# Nanobody substitutions against an MmcQ/YjbR family protein

Target, an MmcQ/YjbR family DNA-binding protein from Alphaproteobacteria: MTLDDYNGFCASLPATNHVVQWGGAHVWKVGTKVFAIGGWDQGRQLFVTFKCSDIAYDVLKEQPGLRPAPYLASRGMKWIQRQTSQSMDDGALEDYLRESHRLVALKLTKQARKELGLGAS

Starting nanobody: EVQLVESGGGLVQAGGSLRLFCAASGFTVSNNELAWLRQAPGKRREWVALIFFQLYTFYAKSVKDRFTISRDNAKNTVSLQMNSLKPEDTAIYFCAKENITPETDEESWGQGTQVTVSS

Predicted structure:
């Protein structure tokens, strides 16, 4: 997944916005909350970090090419970073990014979700 | 209400095969994430397989290439095909789903189904 593919996909999700921070990471938010982090760690391949369920975290963190998200794991946060496509291709990553967006949006306030057009579900 | 009911367990000889089923109600399996996990006597519960959304599947190293997780949307079930069974696969097998809402994150489990692999 190229940077353009990553940014294009994240931009296609409802109520998203983009900032470059944390030393050049391409950070995507739904409302005020981060749901995706795209960056590089000493290489040319884009690493993509996303939120997932506790069940998915326990499984995915052990798959080749996936790991607990750096710095977030030490804070007890259950986010996964995809480093390579060995276990998770780009189609799977896009679907996990969509799920990350959904999970993060659920934790916005009811008023924020309403104002952003995300529904009350 | 989310409910999960496992079935299909039994006694099988090493090298044999068995198929487990997880009947789901209160949600649709096609738009959800479901996992199989297992617990042997005196052991910690461990993850076995995960199916997510379309047909993205992940396996524990100990069962990869022997077990296959799949779903049947028409029957609203998830299954685990277990081939080349070993005595080490003897355990109670559970189907699990995490229910995430604005208010709570809760796991739902079935009661489990016993798989016993004789040498």

The site includes the target's helical stretches from Asp54 to Leu60 and from Gly91 to about Leu106, along with loop residues such as Ser53 and Gln63. Residues are numbered sequentially along each chain, not by an antibody scheme.

All structures and outcomes here are computed predictions, not measurements. Each variant is made from, and compared with, the best design so far, called the template.

## CDR2 and CDR3 across the helices

Q: What does Y56F do in the binder's CDR2?

A: It ranks lower. Binder Tyr56 lies against target Gly91, Ala92 and Asp95, hydrogen bonding to Asp95 and the Gly91 backbone. Phenylalanine keeps the packing but has no hydroxyl for those bonds, which probably explains the drop. The backbone of binder Tyr59 also loses its bond to target Gln63.

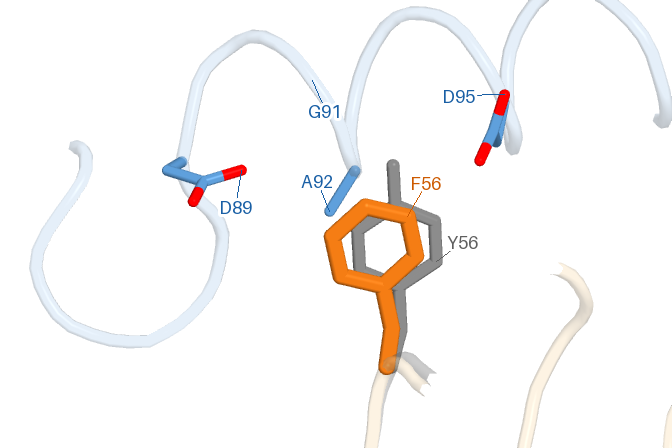
Y56F, with the old side chain gray, the new one orange, and target Asp89, Gly91, Ala92 and Asp95 blue. Each close-up shows one of several predicted models, with close polar atoms joined by dashes; the text follows the consensus of the predictions, so the two can differ.

Q: How does E98W fare in CDR3?

A: It is expected to hurt. Binder Glu98 rests against target Ser53, Asp54 and Ile55 and hydrogen bonds to the backbone of Asp54 and Ile55. Tryptophan still touches Ser53 and Asp54, but cannot accept bonds from backbone amides as a carboxylate does, a likely reason for the loss.

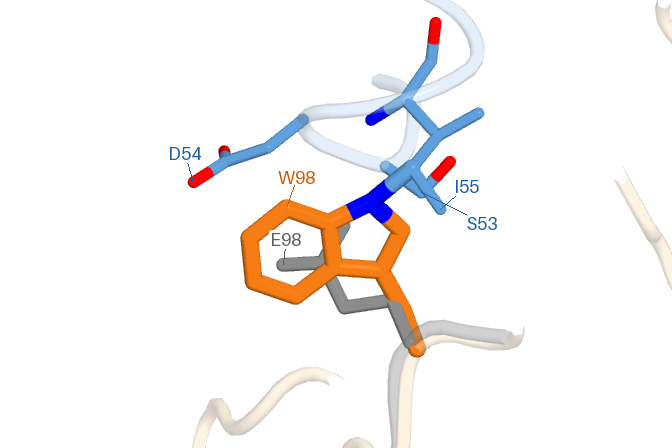
E98W beside target Ser53, Asp54 and Ile55.

Q: What follows from T101N, further along CDR3?

A: The variant ranks far lower. The backbone of binder Thr101 hydrogen bonds to target Lys107, whereas with asparagine the complex cannot be modelled reliably. Asparagine has the same backbone groups, so the contacts do not explain this result.

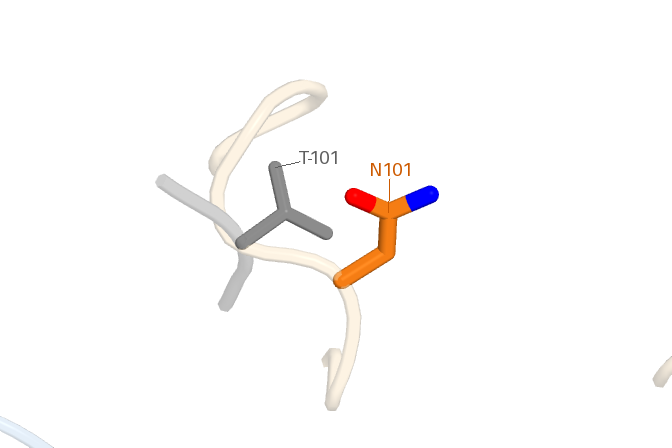
T101N, with no target residue near enough to draw.

Q: What is the effect of F52S in CDR2?

A: It is expected to help greatly, and the variant becomes the template. Binder Phe52 sits against target Asp95, Tyr96 and Glu99. Serine still touches Tyr96 and hydrogen bonds to Asp95, as the backbones of binder Phe53 and Gln54 now do too. Binder Glu33 also gains a bond to target Tyr96.

A small polar residue seems to let the loop settle around the target's carboxylate. This apparently outweighs losing the bond from binder Tyr56 to Asp95 and the links from binder Thr101 and Asp105 to target Lys107.

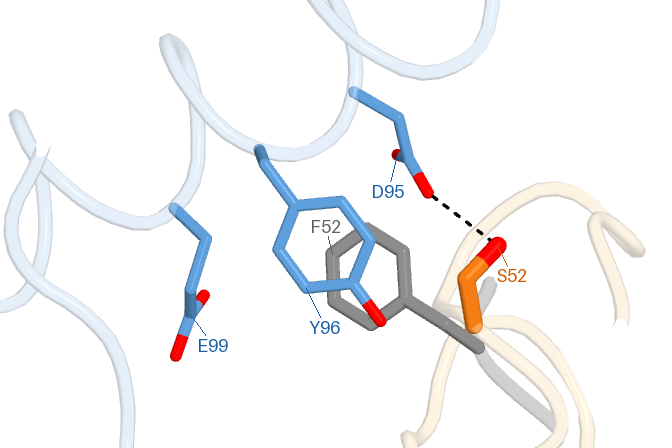
F52S beside target Asp95, Tyr96 and Glu99.

## The patch around target Ile55

Q: With Ser52 in the template, what does E98V do?

A: It ranks far lower. Valine keeps only Glu98's contact with target Ile55, and its nonpolar side chain cannot bond to the target backbone. Bonds from binder Glu33 to target Ser53 and from binder Ser52 to target Asp95 also disappear, suggesting that the disturbance spreads across the interface.

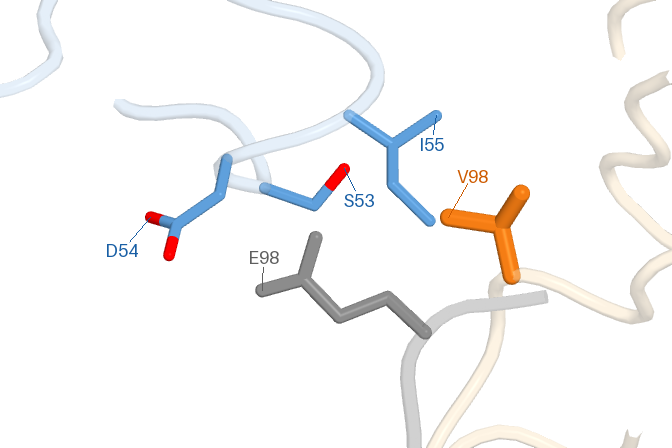
E98V near target Ser53, Asp54 and Ile55.

Q: Where does A96V, at the base of CDR3, rank?

A: About level with the template, so it is not carried forward. Binder Ala96 only grazes target Ile55, while valine makes fuller contact. The added nonpolar packing brings no evident benefit.

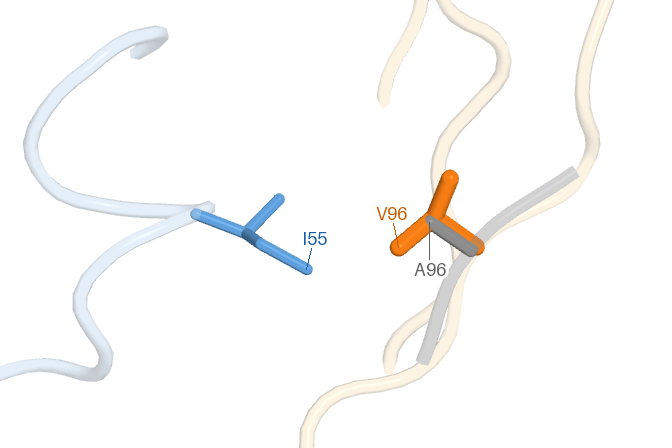
A96V next to target Ile55.

Q: How does E98D compare with the template?

A: It is expected to hurt. Aspartate keeps Glu98's bonds to the backbone of target Asp54 and Ile55, adds one to Ser53, and avoids the close approach to Asp54's like charge, though it loses packing against that residue. These contacts do not readily explain the drop; glutamate's longer reach may simply fit better.

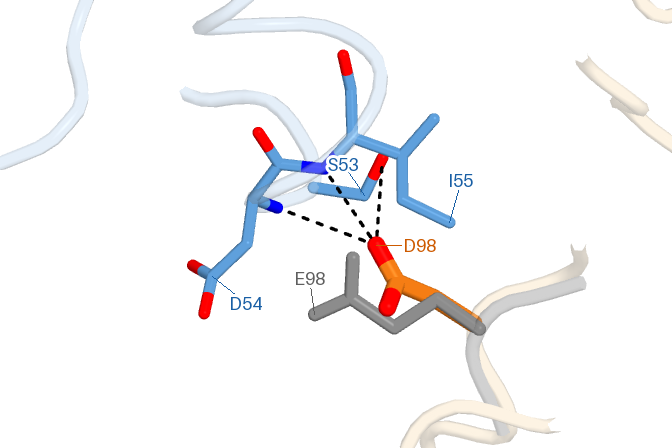
E98D alongside target Ser53, Asp54 and Ile55.

## Along the helix bearing target Asp95 and Tyr96

Q: What happens with Q54L in CDR2?

A: The ranking is essentially unchanged, and the template keeps Gln54. Either residue touches target Asp95 and hydrogen bonds to it through the binder backbone, which may be why swapping an amide for a hydrocarbon matters little.

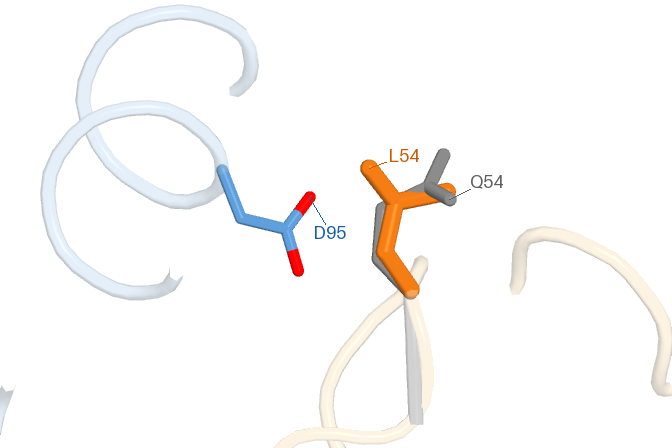
Q54L next to target Asp95.

Q: What does I100F do in CDR3?

A: It is expected to hurt badly. Like binder Ile100, phenylalanine contacts target Ser53 and Leu103, and new contacts even form elsewhere. The contacts leave the result unexplained, although a broad, rigid ring may fit this spot less well than a branched aliphatic chain.

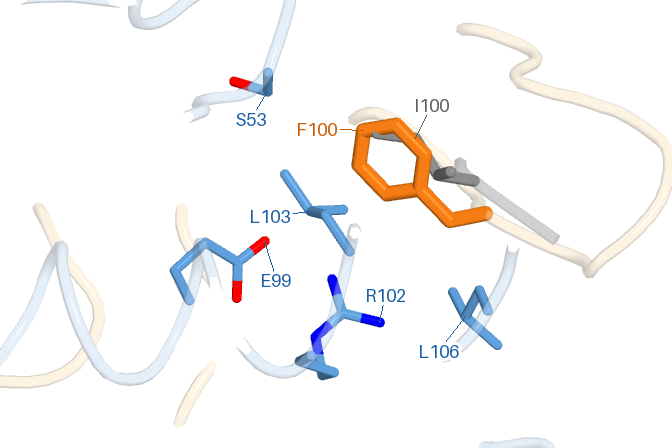
I100F among target Ser53, Glu99, Arg102, Leu103 and Leu106.

Q: How does F58L fare in CDR2?

A: This variant ranks far lower. Binder Phe58 nestles among target Leu60, Gln63, Met88 and Tyr96, while leucine reaches only Val59 and Gln63. Binder Ser52 and Phe53 also lose their bonds to target Asp95. The ring probably fills a largely hydrophobic space and helps position the rest of CDR2.

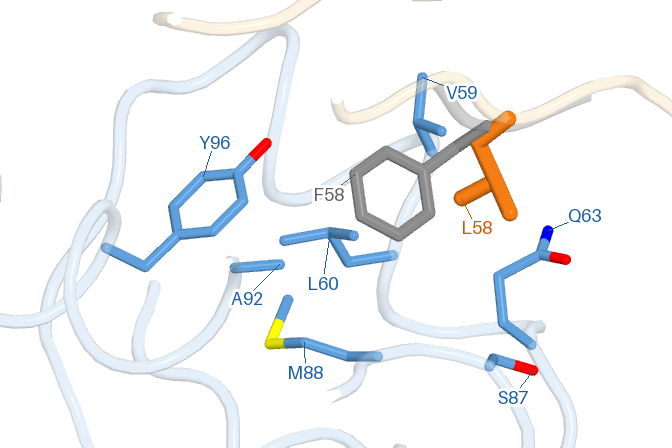
F58L among target residues including Val59, Leu60, Gln63, Met88 and Tyr96.

Q: What is the outcome of E33N in CDR1?

A: It ranks far below the template. Binder Glu33 hydrogen bonds to target Ser53 and Tyr96, linking the two sides of the site. Asparagine yields no trustworthy model of the complex, so its contacts are unknown. A shorter, neutral side chain may be unable to maintain that link.

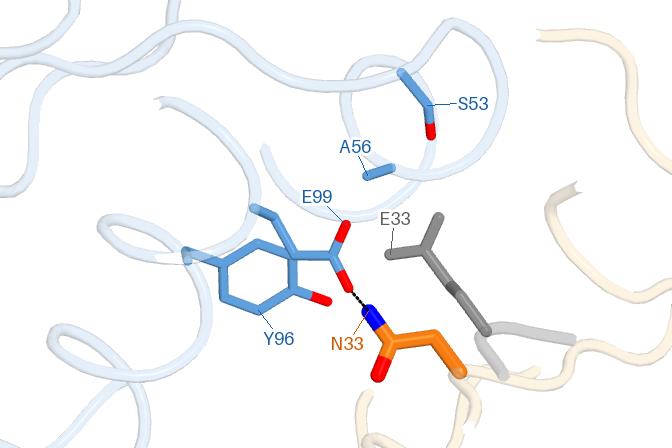
E33N near target Ser53, Ala56, Tyr96 and Glu99.

## Around the acidic residues of the site

Q: How does E107I, late in CDR3, affect the design?

A: It is expected to help, and joins F52S in the template. Binder Glu107 touches target Ile55 but places a negative charge near target Asp54. Isoleucine keeps the contact without the charge, so the gain plausibly comes from less repulsion and a nonpolar partner for Ile55.

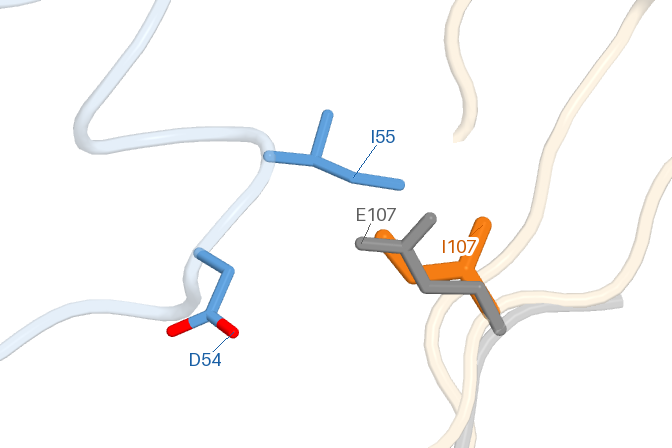
E107I beside target Asp54 and Ile55.

Q: Where does L55G in CDR2 rank?

A: It ranks higher, making the template F52S+L55G+E107I. Binder Leu55 has no consistent contact with the target, and glycine merely brushes target Asp95, so direct contacts do not account for the gain. Glycine's backbone freedom may ease the CDR2 turn.

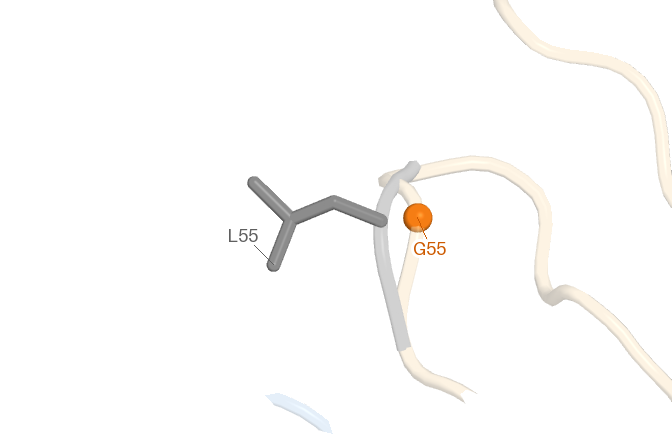
L55G, with no target residue close enough to show.

Q: What does E33R do in CDR1 of this template?

A: It is expected to hurt a great deal. Arginine forms a salt bridge with target Glu99, but gives up Glu33's bonds to target Ser53 and Tyr96 and brings its positive charge near target Arg102. Together with E33N, this suggests that the position depends on glutamate's particular reach and bonding.

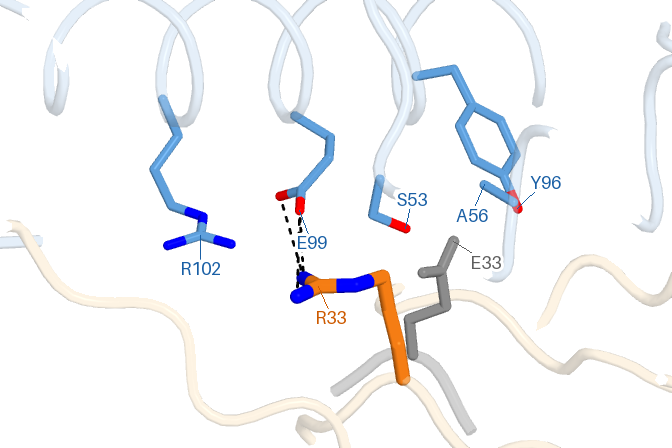
E33R among target Ser53, Ala56, Tyr96, Glu99 and Arg102.

Q: What is the effect of F53V in CDR2?

A: It makes no appreciable difference, and Phe53 stays in the template. Valine loses the ring's contact with target Glu99 but preserves the backbone bond to target Asp95. The ring's packing therefore appears dispensable.

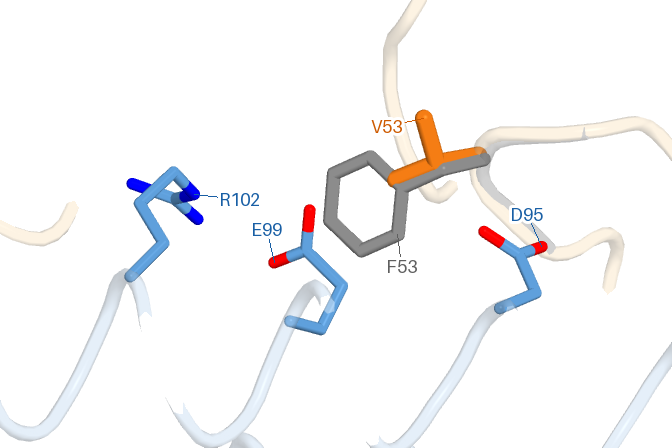
F53V near target Asp95, Glu99 and Arg102.

Q: How does Y56R fare in CDR2?

A: The variant ranks lower. Binder Tyr56 covers target Gly91, Ala92 and Asp95. Arginine keeps the Ala92 contact and forms salt bridges with target Asp89 and Asp95, but binder Ser52 loses its bond to Asp95, and binder Glu33 its bond to target Tyr96. Charge pairing apparently does not repay those losses and the missing ring.

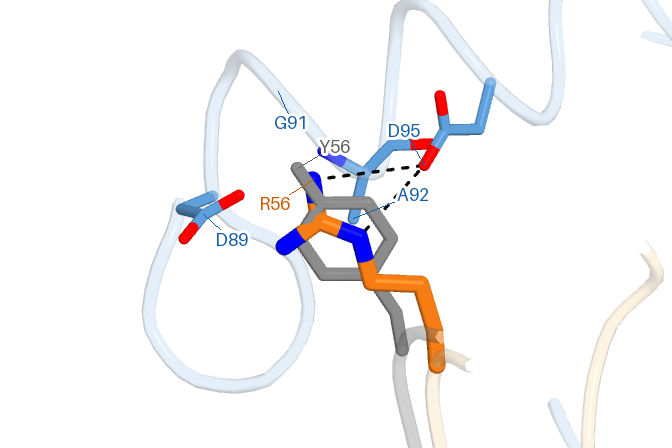
Y56R beside target Asp89, Gly91, Ala92 and Asp95.

## The interface as a whole

The best design is F52S+L55G+E107I, which ranks far higher than the start and has a confidently predicted interface.

Its sequence: EVQLVESGGGLVQAGGSLRLFCAASGFTVSNNELAWLRQAPGKRREWVALISFQGYTFYAKSVKDRFTISRDNAKNTVSLQMNSLKPEDTAIYFCAKENITPETDEISWGQGTQVTVSS

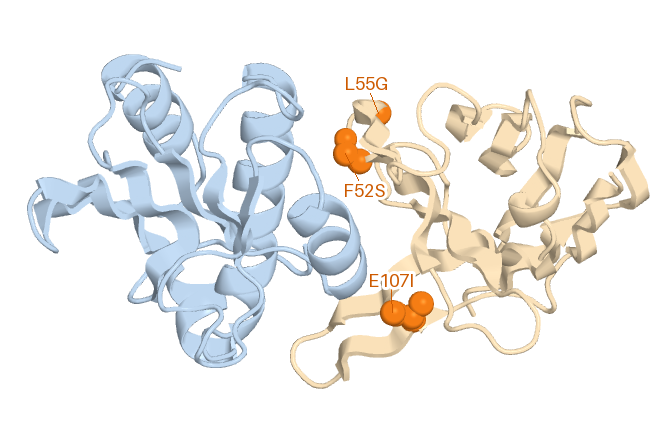
The final complex, with the target pale blue, the binder pale orange and the side chains changed by F52S+L55G+E107I as orange spheres.

In the binder's CDR2, the predictions favor a small polar serine at 52, with the neighboring backbone bonding to target Asp95, and glycine at 55. They also favor phenylalanine at 58, against target Leu60, Met88 and Tyr96, and tyrosine over phenylalanine or arginine at 56. Binder positions 53 and 54, which bond through their backbones, tolerate the substitutions tried.

In CDR1 and CDR3, they favor glutamate at 33 to link target Ser53 and Tyr96, and glutamate at 98 to meet the backbone of target Asp54 and Ile55. Isoleucine suits binder positions 100 and 107, beside target Leu103 and Ile55 respectively, and threonine is preferred to asparagine at 101.

The predictions argue against phenylalanine at binder position 52 or 100, an acid at 107, and shrinking Phe58 to leucine. They also discourage replacing Glu33 or Tyr56 with arginine: although the site is acidic, those new salt bridges come at the expense of existing packing and hydrogen bonds.